# Reworking a minibinder against a Kytococcus metallopeptidase domain

The starting design is a 63-residue minibinder that lays its first strand along a strand of its target, the peptidase M10 metallopeptidase domain-containing protein of Kytococcus schroeteri. Nothing here has been tested in a laboratory: the structures and all changes in binding are computed predictions.

Target sequence: MRGMRGMRGMLAVAIAAGSVSVTPPPTTNSASAYEHTGCSFRTDYRWHVDSVSSADEQAWRSALVDVASTDVDFQPARAGIETTVNLYTKNYGTTSWDGYAKWFNCTTSAVAYTNRDHTRSYSNTKKQALAAHEIGHTVGLDHETGCVIMVDNTAKRSACGLVKLTTDDRRGINALY

Starting design: MRRRRIRILIYPTTPNGKDINKAVKEILELAKKEGESAEFELSLADIPKLNEAVLKEIEEYFF

Predicted complex (target, then binder):
Amino acid sequence: MRGMRGMRGMLAVAIAAGSVSVTPPPTTNSASAYEHTGCSFRTDYRWHVDSVSSADEQAWRSALVDVASTDVDFQPARAGIETTVNLYTKNYGTTSWDGYAKWFNCTTSAVAYTNRDHTRSYSNTKKQALAAHEIGHTVGLDHETGCVIMVDNTAKRSACGLVKLTTDDRRGINALY
Amino acid sequence: MRRRRIRILIYPTTPNGKDINKAVKEILELAKKEGESAEFELSLADIPKLNEAVLKEIEEYFF
Repeated sequence: MRGMRGMRGMLAVAIAAGSVSVTPPPTTNSASAYEHTGCSFRTDYRWHVDSVSSADEQAWRSALVDVASTDVDFQPARAGIETTVNLYTKNYGTTSWDGYAKWFNCTTSAVAYTNRDHTRSYSNTKKQALAAHEIGHTVGLDHETGCVIMVDNTAKRSACGLVKLTTDDRRGINALY
Repeated sequence: MRRRRIRILIYPTTPNGKDINKAVKEILELAKKEGESAEFELSLADIPKLNEAVLKEIEEYFF
């Protein structure tokens, strides 16, 4: 039981909203709303980008530069070094999602996807913000509400004018690494 | 007690925030098509957004 919500749906277990609970923090003067899934890497974040679109590839790379300024131990994959994170843009056809991420065994590897069918109409800053969102999942952030990169939909991120990780997103990453 | 299959946590985002149930179903169908035999898990932040039918499908897929 890790954040037991939807008892009937909890065949799949991840902790809710729930991995946010560092021990009660000292009093803070700012709203820190980041959420953790409970997954994070024990080893280097070793990334690889595979995109069918150069504009989406640039969005991933710009988001990776942004994330490199956090405490995550961040390395590109290279020959002879096992990739732990794959970041894909492909054309998945008509889908209800424009991005998603997956974690395998919670500490081992992650993958993220954006769908070119949606992203081809996005501005470069909207592409980058979506890429940053998915990378946030691959380092261990969960969804939250508000004007942060980790909000769960592209329209809200764009309405907030977001391109890069916010202070709250960065705090969430730095609490893990 | 037995070792569980590989656990896969899924984090969908949508263009407008309105189709999360459809997005989850689409992702589960992709996983089935690719032959992933894994225990699927959604983030707890997303679980309250899902309808009963989708939650039941996740449960039945594993057992």

The binder's Arg7, Leu9, Tyr11 and Thr13 form backbone hydrogen bonds along the target's 98–105 stretch, and its Thr14 and Pro15 do the same around the target's Thr154. The binder's first helix lies against the target's Thr95, Ser96, Trp97 and Tyr100, while its second approaches the target's His143 and Asp152. All replacements below are in the binder, and each mutant is built from and compared with the best design so far.

## I10W/L44N/K49L

I10W/L44N/K49L ranks about level with the starting design, which is kept. Trp10 rests against the target's Tyr100 and Lys102, which isoleucine only brushed. However, Asn44 gives up leucine's contact with the target's Met10, and Leu49 cannot keep the salt bridge to the target's Asp152. Gains and losses may cancel.

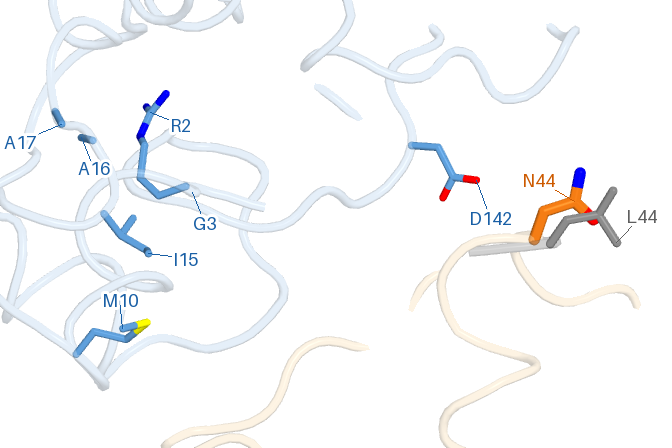
L44N with target residues including Met10 and Asp142; in close-ups the old side chain is gray, the new one orange and the target blue. Only one of the repeated predictions is pictured each time, with dashes for its possible hydrogen bonds; the description keeps to bonds found in a majority of the models.

## L9R/T13N/E41L

The mutant L9R/T13N/E41L ranks higher and becomes the best design so far. Asn13 keeps threonine's backbone pairing and hydrogen-bonds to the target's Asp98, His133, Asn153, Thr154 and Arg157. An amide both donates and accepts hydrogen bonds, which suits this polar pocket. Arg9 loses leucine's contact with the target's Cys39, and Leu41 stays off the interface, so Asn13 is the likeliest contributor, though it is not tested alone.

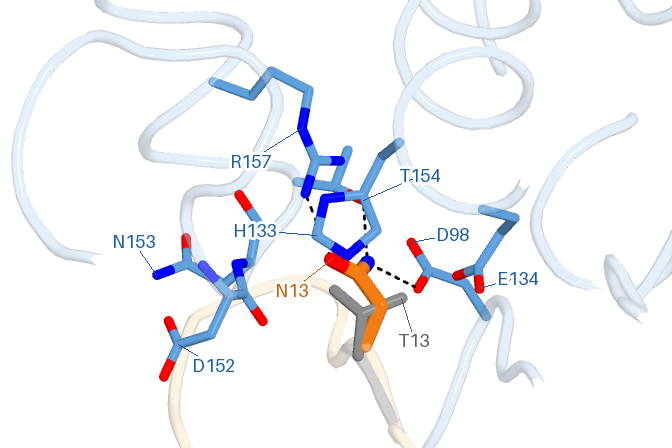
T13N among the target's Asp98, His133, Thr154 and Arg157.

## E26G/I27V/S43D

With E26G/I27V/S43D, the design ranks lower. Gly26 loses glutamate's hydrogen bonds to the target's Ser96, while Val27 still meets the target's Trp97 and Tyr100. Asp43 drops serine's hydrogen bond to the target's Asp142, perhaps because the two acids repel.

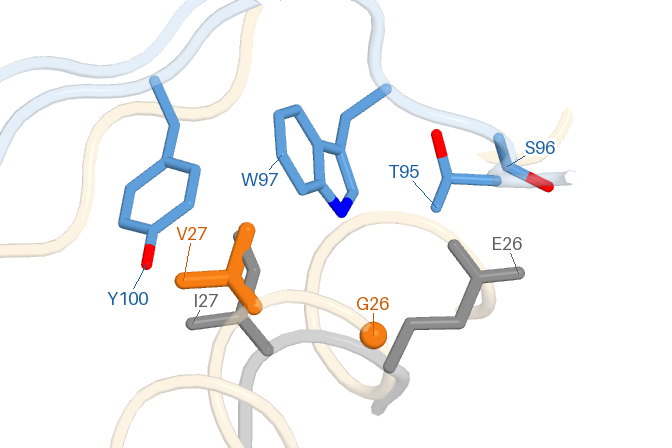
E26G and I27V beside the target's Ser96, Trp97 and Tyr100.

## E26D/E36K/D46M

E26D/E36K/D46M also falls below the best design so far. The shorter Asp26 still reaches the backbone of the target's Ser96, but no longer its side chain. Met46 loses aspartate's hydrogen bond to the target's His143, and Lys36 brings a positive charge near the target's Lys102. Any of these could contribute.

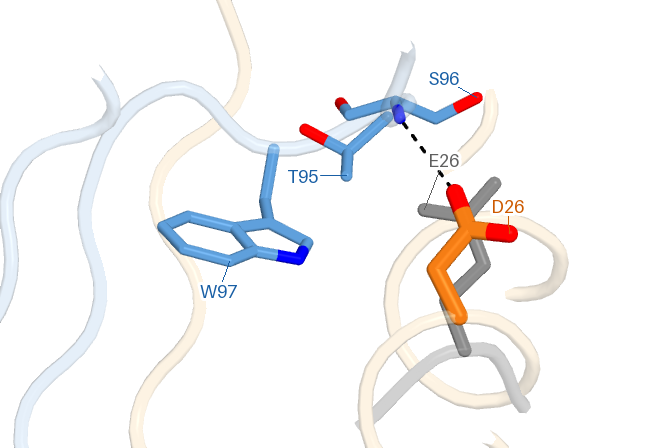
E26D next to the target's Thr95, Ser96 and Trp97.

## R9M/P12D/L55F

A lower rank follows from R9M/P12D/L55F. Met9 regains contact with the target's Cys39, Asp12 adds a backbone hydrogen bond to the target's His143, and Phe55 lies away from the interface. The binder's Arg7 lets go of the target's Asn105, but the contacts offer no clear explanation.

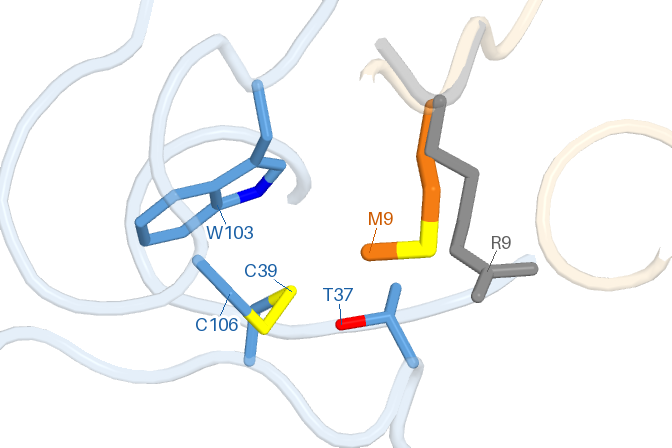
R9M near the target's Thr37, Cys39 and Trp103.

## I8R/N13T/P48D

I8R/N13T/P48D ranks lower. Returning to Thr13 gives up asparagine's wider hydrogen-bond network, consistent with that network being useful. Arg8 trades isoleucine's contacts with the target's Lys102 and Phe104 for a salt bridge to the target's Asp142, and the binder's Arg7 and Ser43 lose their hydrogen bonds. Asp48 makes no lasting contact.

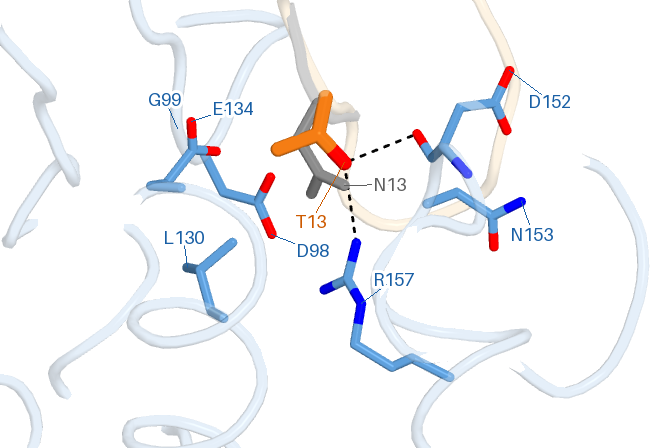
N13T with the target's Asp98, Leu130, Asn153 and Arg157.

## I10M/N13Q/P15N

The rank drops steeply with I10M/N13Q/P15N. Gln13 keeps much of asparagine's network but loses the hydrogen bond to the target's His133. Asn15 retains its backbone bonds without proline's fit against the target's Trp97, Asp98 and His118, and Met10 only grazes the target's Lys102. Losing the rigid proline ring may both loosen the loop and leave the target's aromatic rings uncovered.

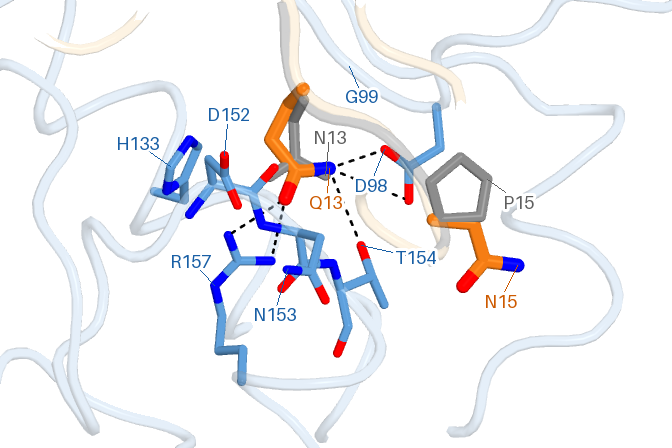
N13Q and P15N near the target's Asp98, His133 and Thr154.

## E26Y/K49M/L55I

E26Y/K49M/L55I ranks below the best design so far. Tyr26 leans on the target's Thr95 and Trp97 but makes no hydrogen bonds to its Ser96, and the binder's Ile27 loses touch with that tryptophan. Met49 forfeits the salt bridge to the target's Asp152, while Ile55 stays clear. Extra aromatic surface seems not to repay the lost polar contacts.

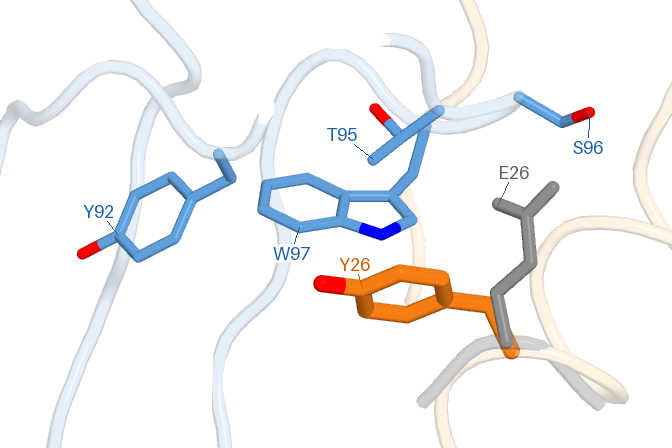
E26Y beside the target's Thr95, Ser96 and Trp97.

## R5Y/R7N/I8L

R5Y/R7N/I8L leaves the rank essentially unchanged and is not carried forward. None of the new residues holds on to the target, so Arg7's bonds to the target's Asn105 and Ile8's contacts with the target's Lys102 and Phe104 disappear. This end of the binder's strand appears to contribute little.

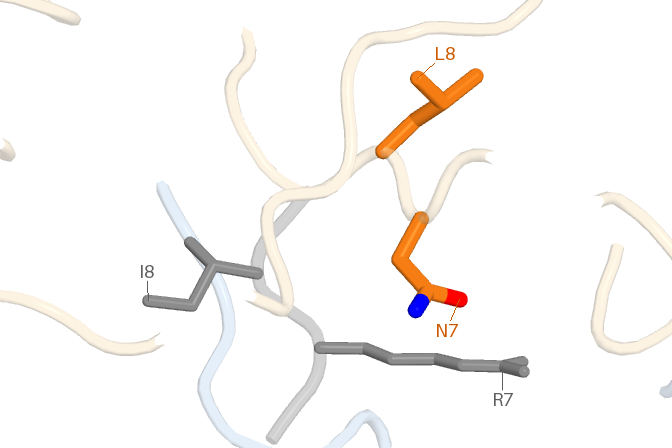
R7N and I8L, with the old binder laid onto the new pose and no target residue near enough to draw.

## Y11L/D19G/L44P

Y11L/D19G/L44P ranks higher, and all three replacements are kept. Leu11 preserves the backbone pairing with the target's Ala101 and still sits against the target's Thr37 and His137, while shedding tyrosine's contacts with the target's Trp103 and Asp142. Gly19 and Pro44 only skim the surface, like their predecessors. A smaller hydrophobic residue may fit position 11 more comfortably, but no new contact explains the gain.

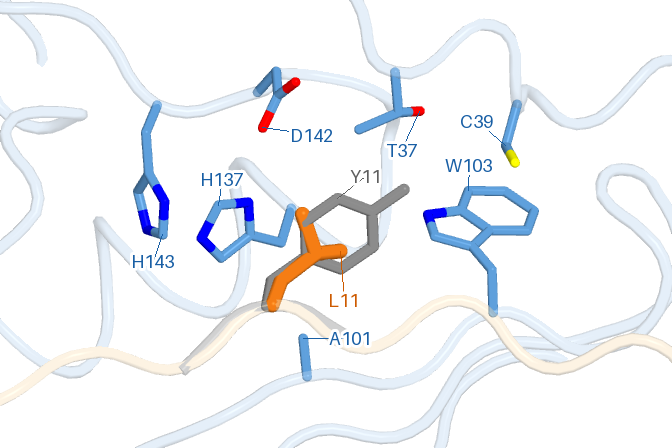
Y11L among the target's Thr37, Ala101, Trp103 and His137.

## G17P/E26G/S43V

The mutant G17P/E26G/S43V ranks lower. Pro17 gains contact with the target's Asn153, but the binder's nearby Pro15 loses its backbone bond to the target's Thr154. Gly26 again abandons the target's Ser96, and Val43 touches the target's Asp142 without serine's hydrogen bond. Nonpolar contact again seems a poor exchange for hydrogen bonds.

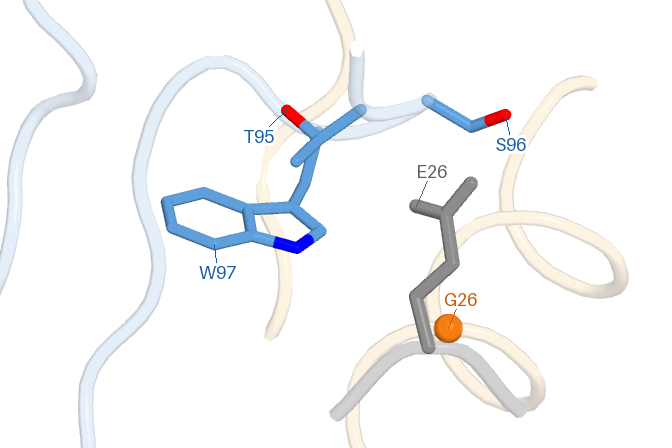
E26G opposite the target's Thr95, Ser96 and Trp97.

## I10F/N13R/E26Y

I10F/N13R/E26Y ranks far lower. The binder can no longer be placed reliably, so its new contacts are unknown. Arginine is plausibly too long for Asn13's pocket, where the target's Arg157 already supplies a positive charge. Tyr26 also removes the glutamate that held the target's Ser96, and Phe10 adds bulk where isoleucine made little contact.

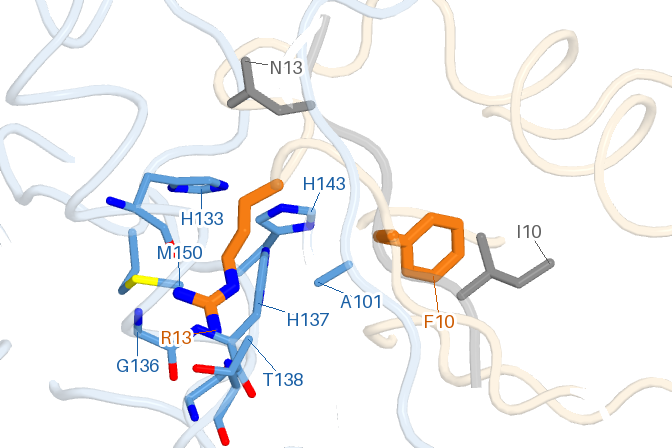
N13R and I10F laid onto the earlier design's pose, with target residues including Ala101, His133 and His137.

## I10R/P12I/A45E

I10R/P12I/A45E lifts the design to a higher rank, making it the best design so far. Arg10 lies along the target's Tyr100 and Lys102 and hydrogen-bonds to the tyrosine, pairing a long aliphatic stem with a polar tip. Ile12 loses proline's backbone bond to the target's His143, though isoleucine generally suits a strand better. Glu45 keeps alanine's contacts and reaches the target's Glu35, despite sharing its charge with that residue and the target's Asp142. Which replacement helps is unresolved.

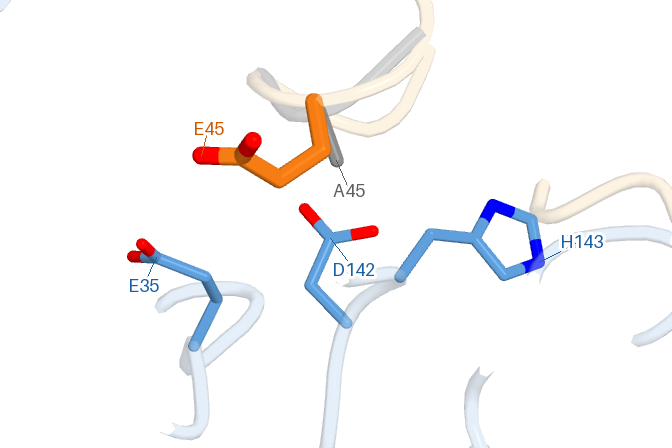
A45E near the target's Glu35, Asp142 and His143, with the old binder laid onto the new pose.

## I12N/N13Q/E45N

With I12N/N13Q/E45N, the design ranks much lower. The binder's strand appears to slip by one residue: Asn12 takes over the pocket formed by the target's Asp98, His133, Thr154 and Arg157, and Gln13 moves on to the target's Asp152 and Thr154. The binder's Arg7 loses its pairing, and Asn45 retains only glancing contacts. Filling the pocket with asparagine seems insufficient when the strand is out of register.

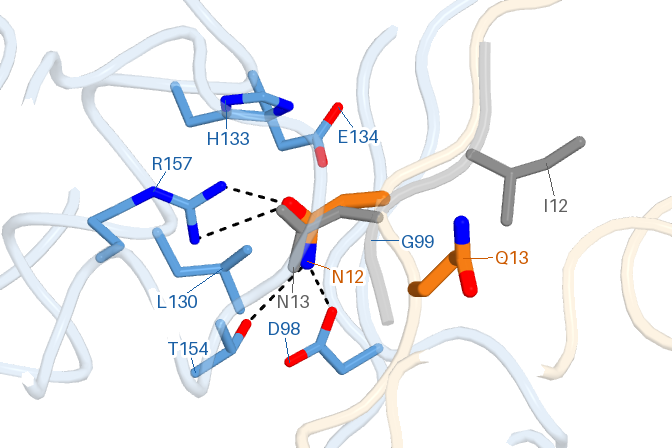
N13Q and I12N with the target's Asp98, His133, Thr154 and Arg157.

## R9L/E26L/E39A

R9L/E26L/E39A falls far down the ranking, and no trustworthy binding pose emerges. Leu26 lacks the carboxylate that engaged the target's Ser96. Yet Leu9 sat against the target's Cys39 in the starting design, and the binder's Glu39 had no lasting contact to lose, so the old contacts do not explain the size of the drop.

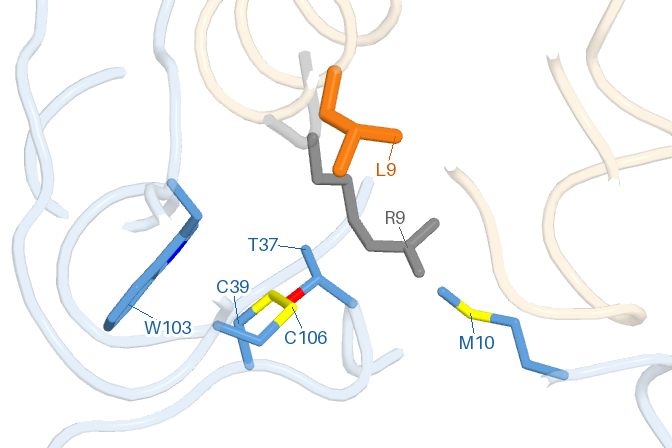
R9L laid onto the earlier design's pose, near the target's Thr37, Cys39 and Trp103.

## I8G/L11E/K22L

I8G/L11E/K22L ranks far below the best design so far. Glu11 keeps its backbone pairing but loses leucine's side-chain contacts with the target's Thr37 and Ala101, and puts a negative charge near the target's Asp142. Gly8 gives up the target's Lys102 and Phe104 and may make the strand too flexible. Leu22 meets the target's Ser96 much as lysine did.

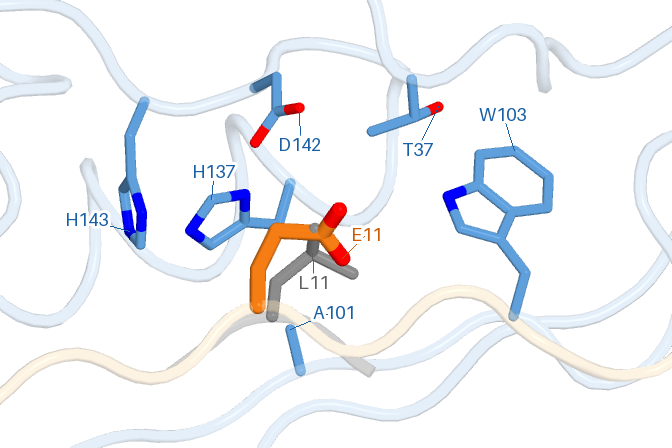
L11E among the target's Thr37, Ala101, His137 and Asp142.

## P15I/A23G/E59R

A much lower rank results from P15I/A23G/E59R, whose position on the target is uncertain. Ile15 removes the ring that nestled against the target's Trp97 and His118. Gly23 removes the methyl group facing the target's Ser96 and Trp97 and may weaken the binder's helix. Both are likelier causes than Arg59, which replaces a residue outside the interface.

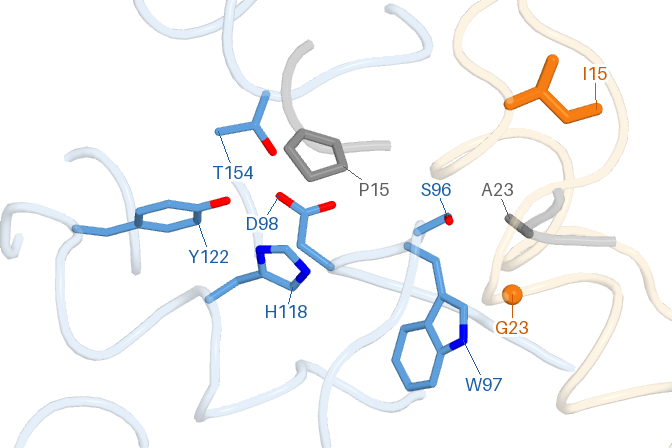
P15I and A23G laid onto the earlier design's pose, by the target's Ser96, Trp97 and His118.

## K22S/A23V/E59D

K22S/A23V/E59D ranks far lower, and the binder shifts on the target. Ser22 and Val23 lose the contacts their predecessors made around the target's Ser96 and Trp97, while Asp59 remains clear of the surface. Branched valine may be too bulky for alanine's close fit, and it is also less suited to a helix.

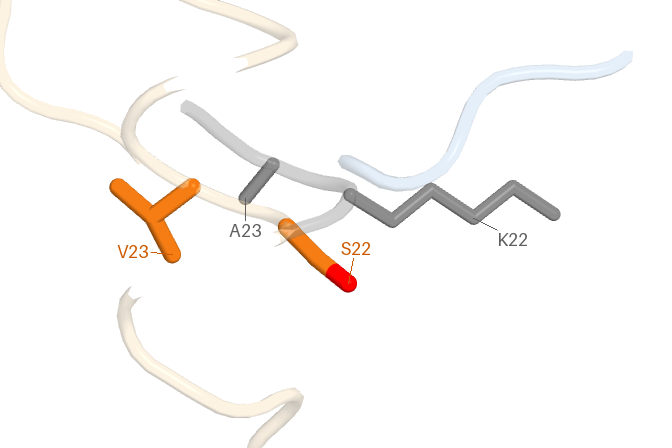
A23V and K22S, with the old binder laid onto the new pose and no target residue within drawing range.

## The final design

The best design overall combines L9R/T13N/E41L, Y11L/D19G/L44P and I10R/P12I/A45E. It ranks far higher than the starting design, and its interface is predicted with confidence.

Final sequence: MRRRRIRIRRLINTPNGKGINKAVKEILELAKKEGESAEFLLSPEDIPKLNEAVLKEIEEYFF

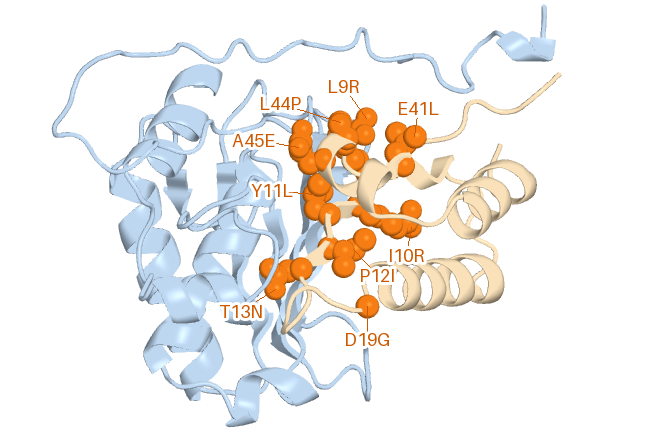
The final complex, with the target pale blue, the binder pale orange and side chains that differ from the start as orange spheres.

## What this target wants from a binder

The predictions favor a binder strand paired in register with the target's 98–103 stretch. Along it, they favor arginine at binder positions 9 and 10, a compact hydrophobic leucine at 11, isoleucine at 12, and above all asparagine at 13, in the polar pocket of the target's Asp98, His133, Thr154 and Arg157. Because replacements came in groups, each preference is an inference.

Around the target's Ser96 and Trp97, the favored binder residues are a rigid Pro15, a small Ala23, a hydrophobic Ile27 and a hydrogen-bonding Glu26; every mutant that replaces this glutamate ranks lower. The binder's Ser43 and Asp46 supply hydrogen bonds to the target's Asp142 and His143 that seem worth keeping. The strand's beginning and the salt bridge from the binder's Lys49 look more dispensable.

The predictions argue against longer side chains at binder position 13, an asparagine at 12 that competes for the pocket, an acid at 11 or 43, and glycine or valine at 23. They also give little support to trading established hydrogen bonds for nonpolar bulk.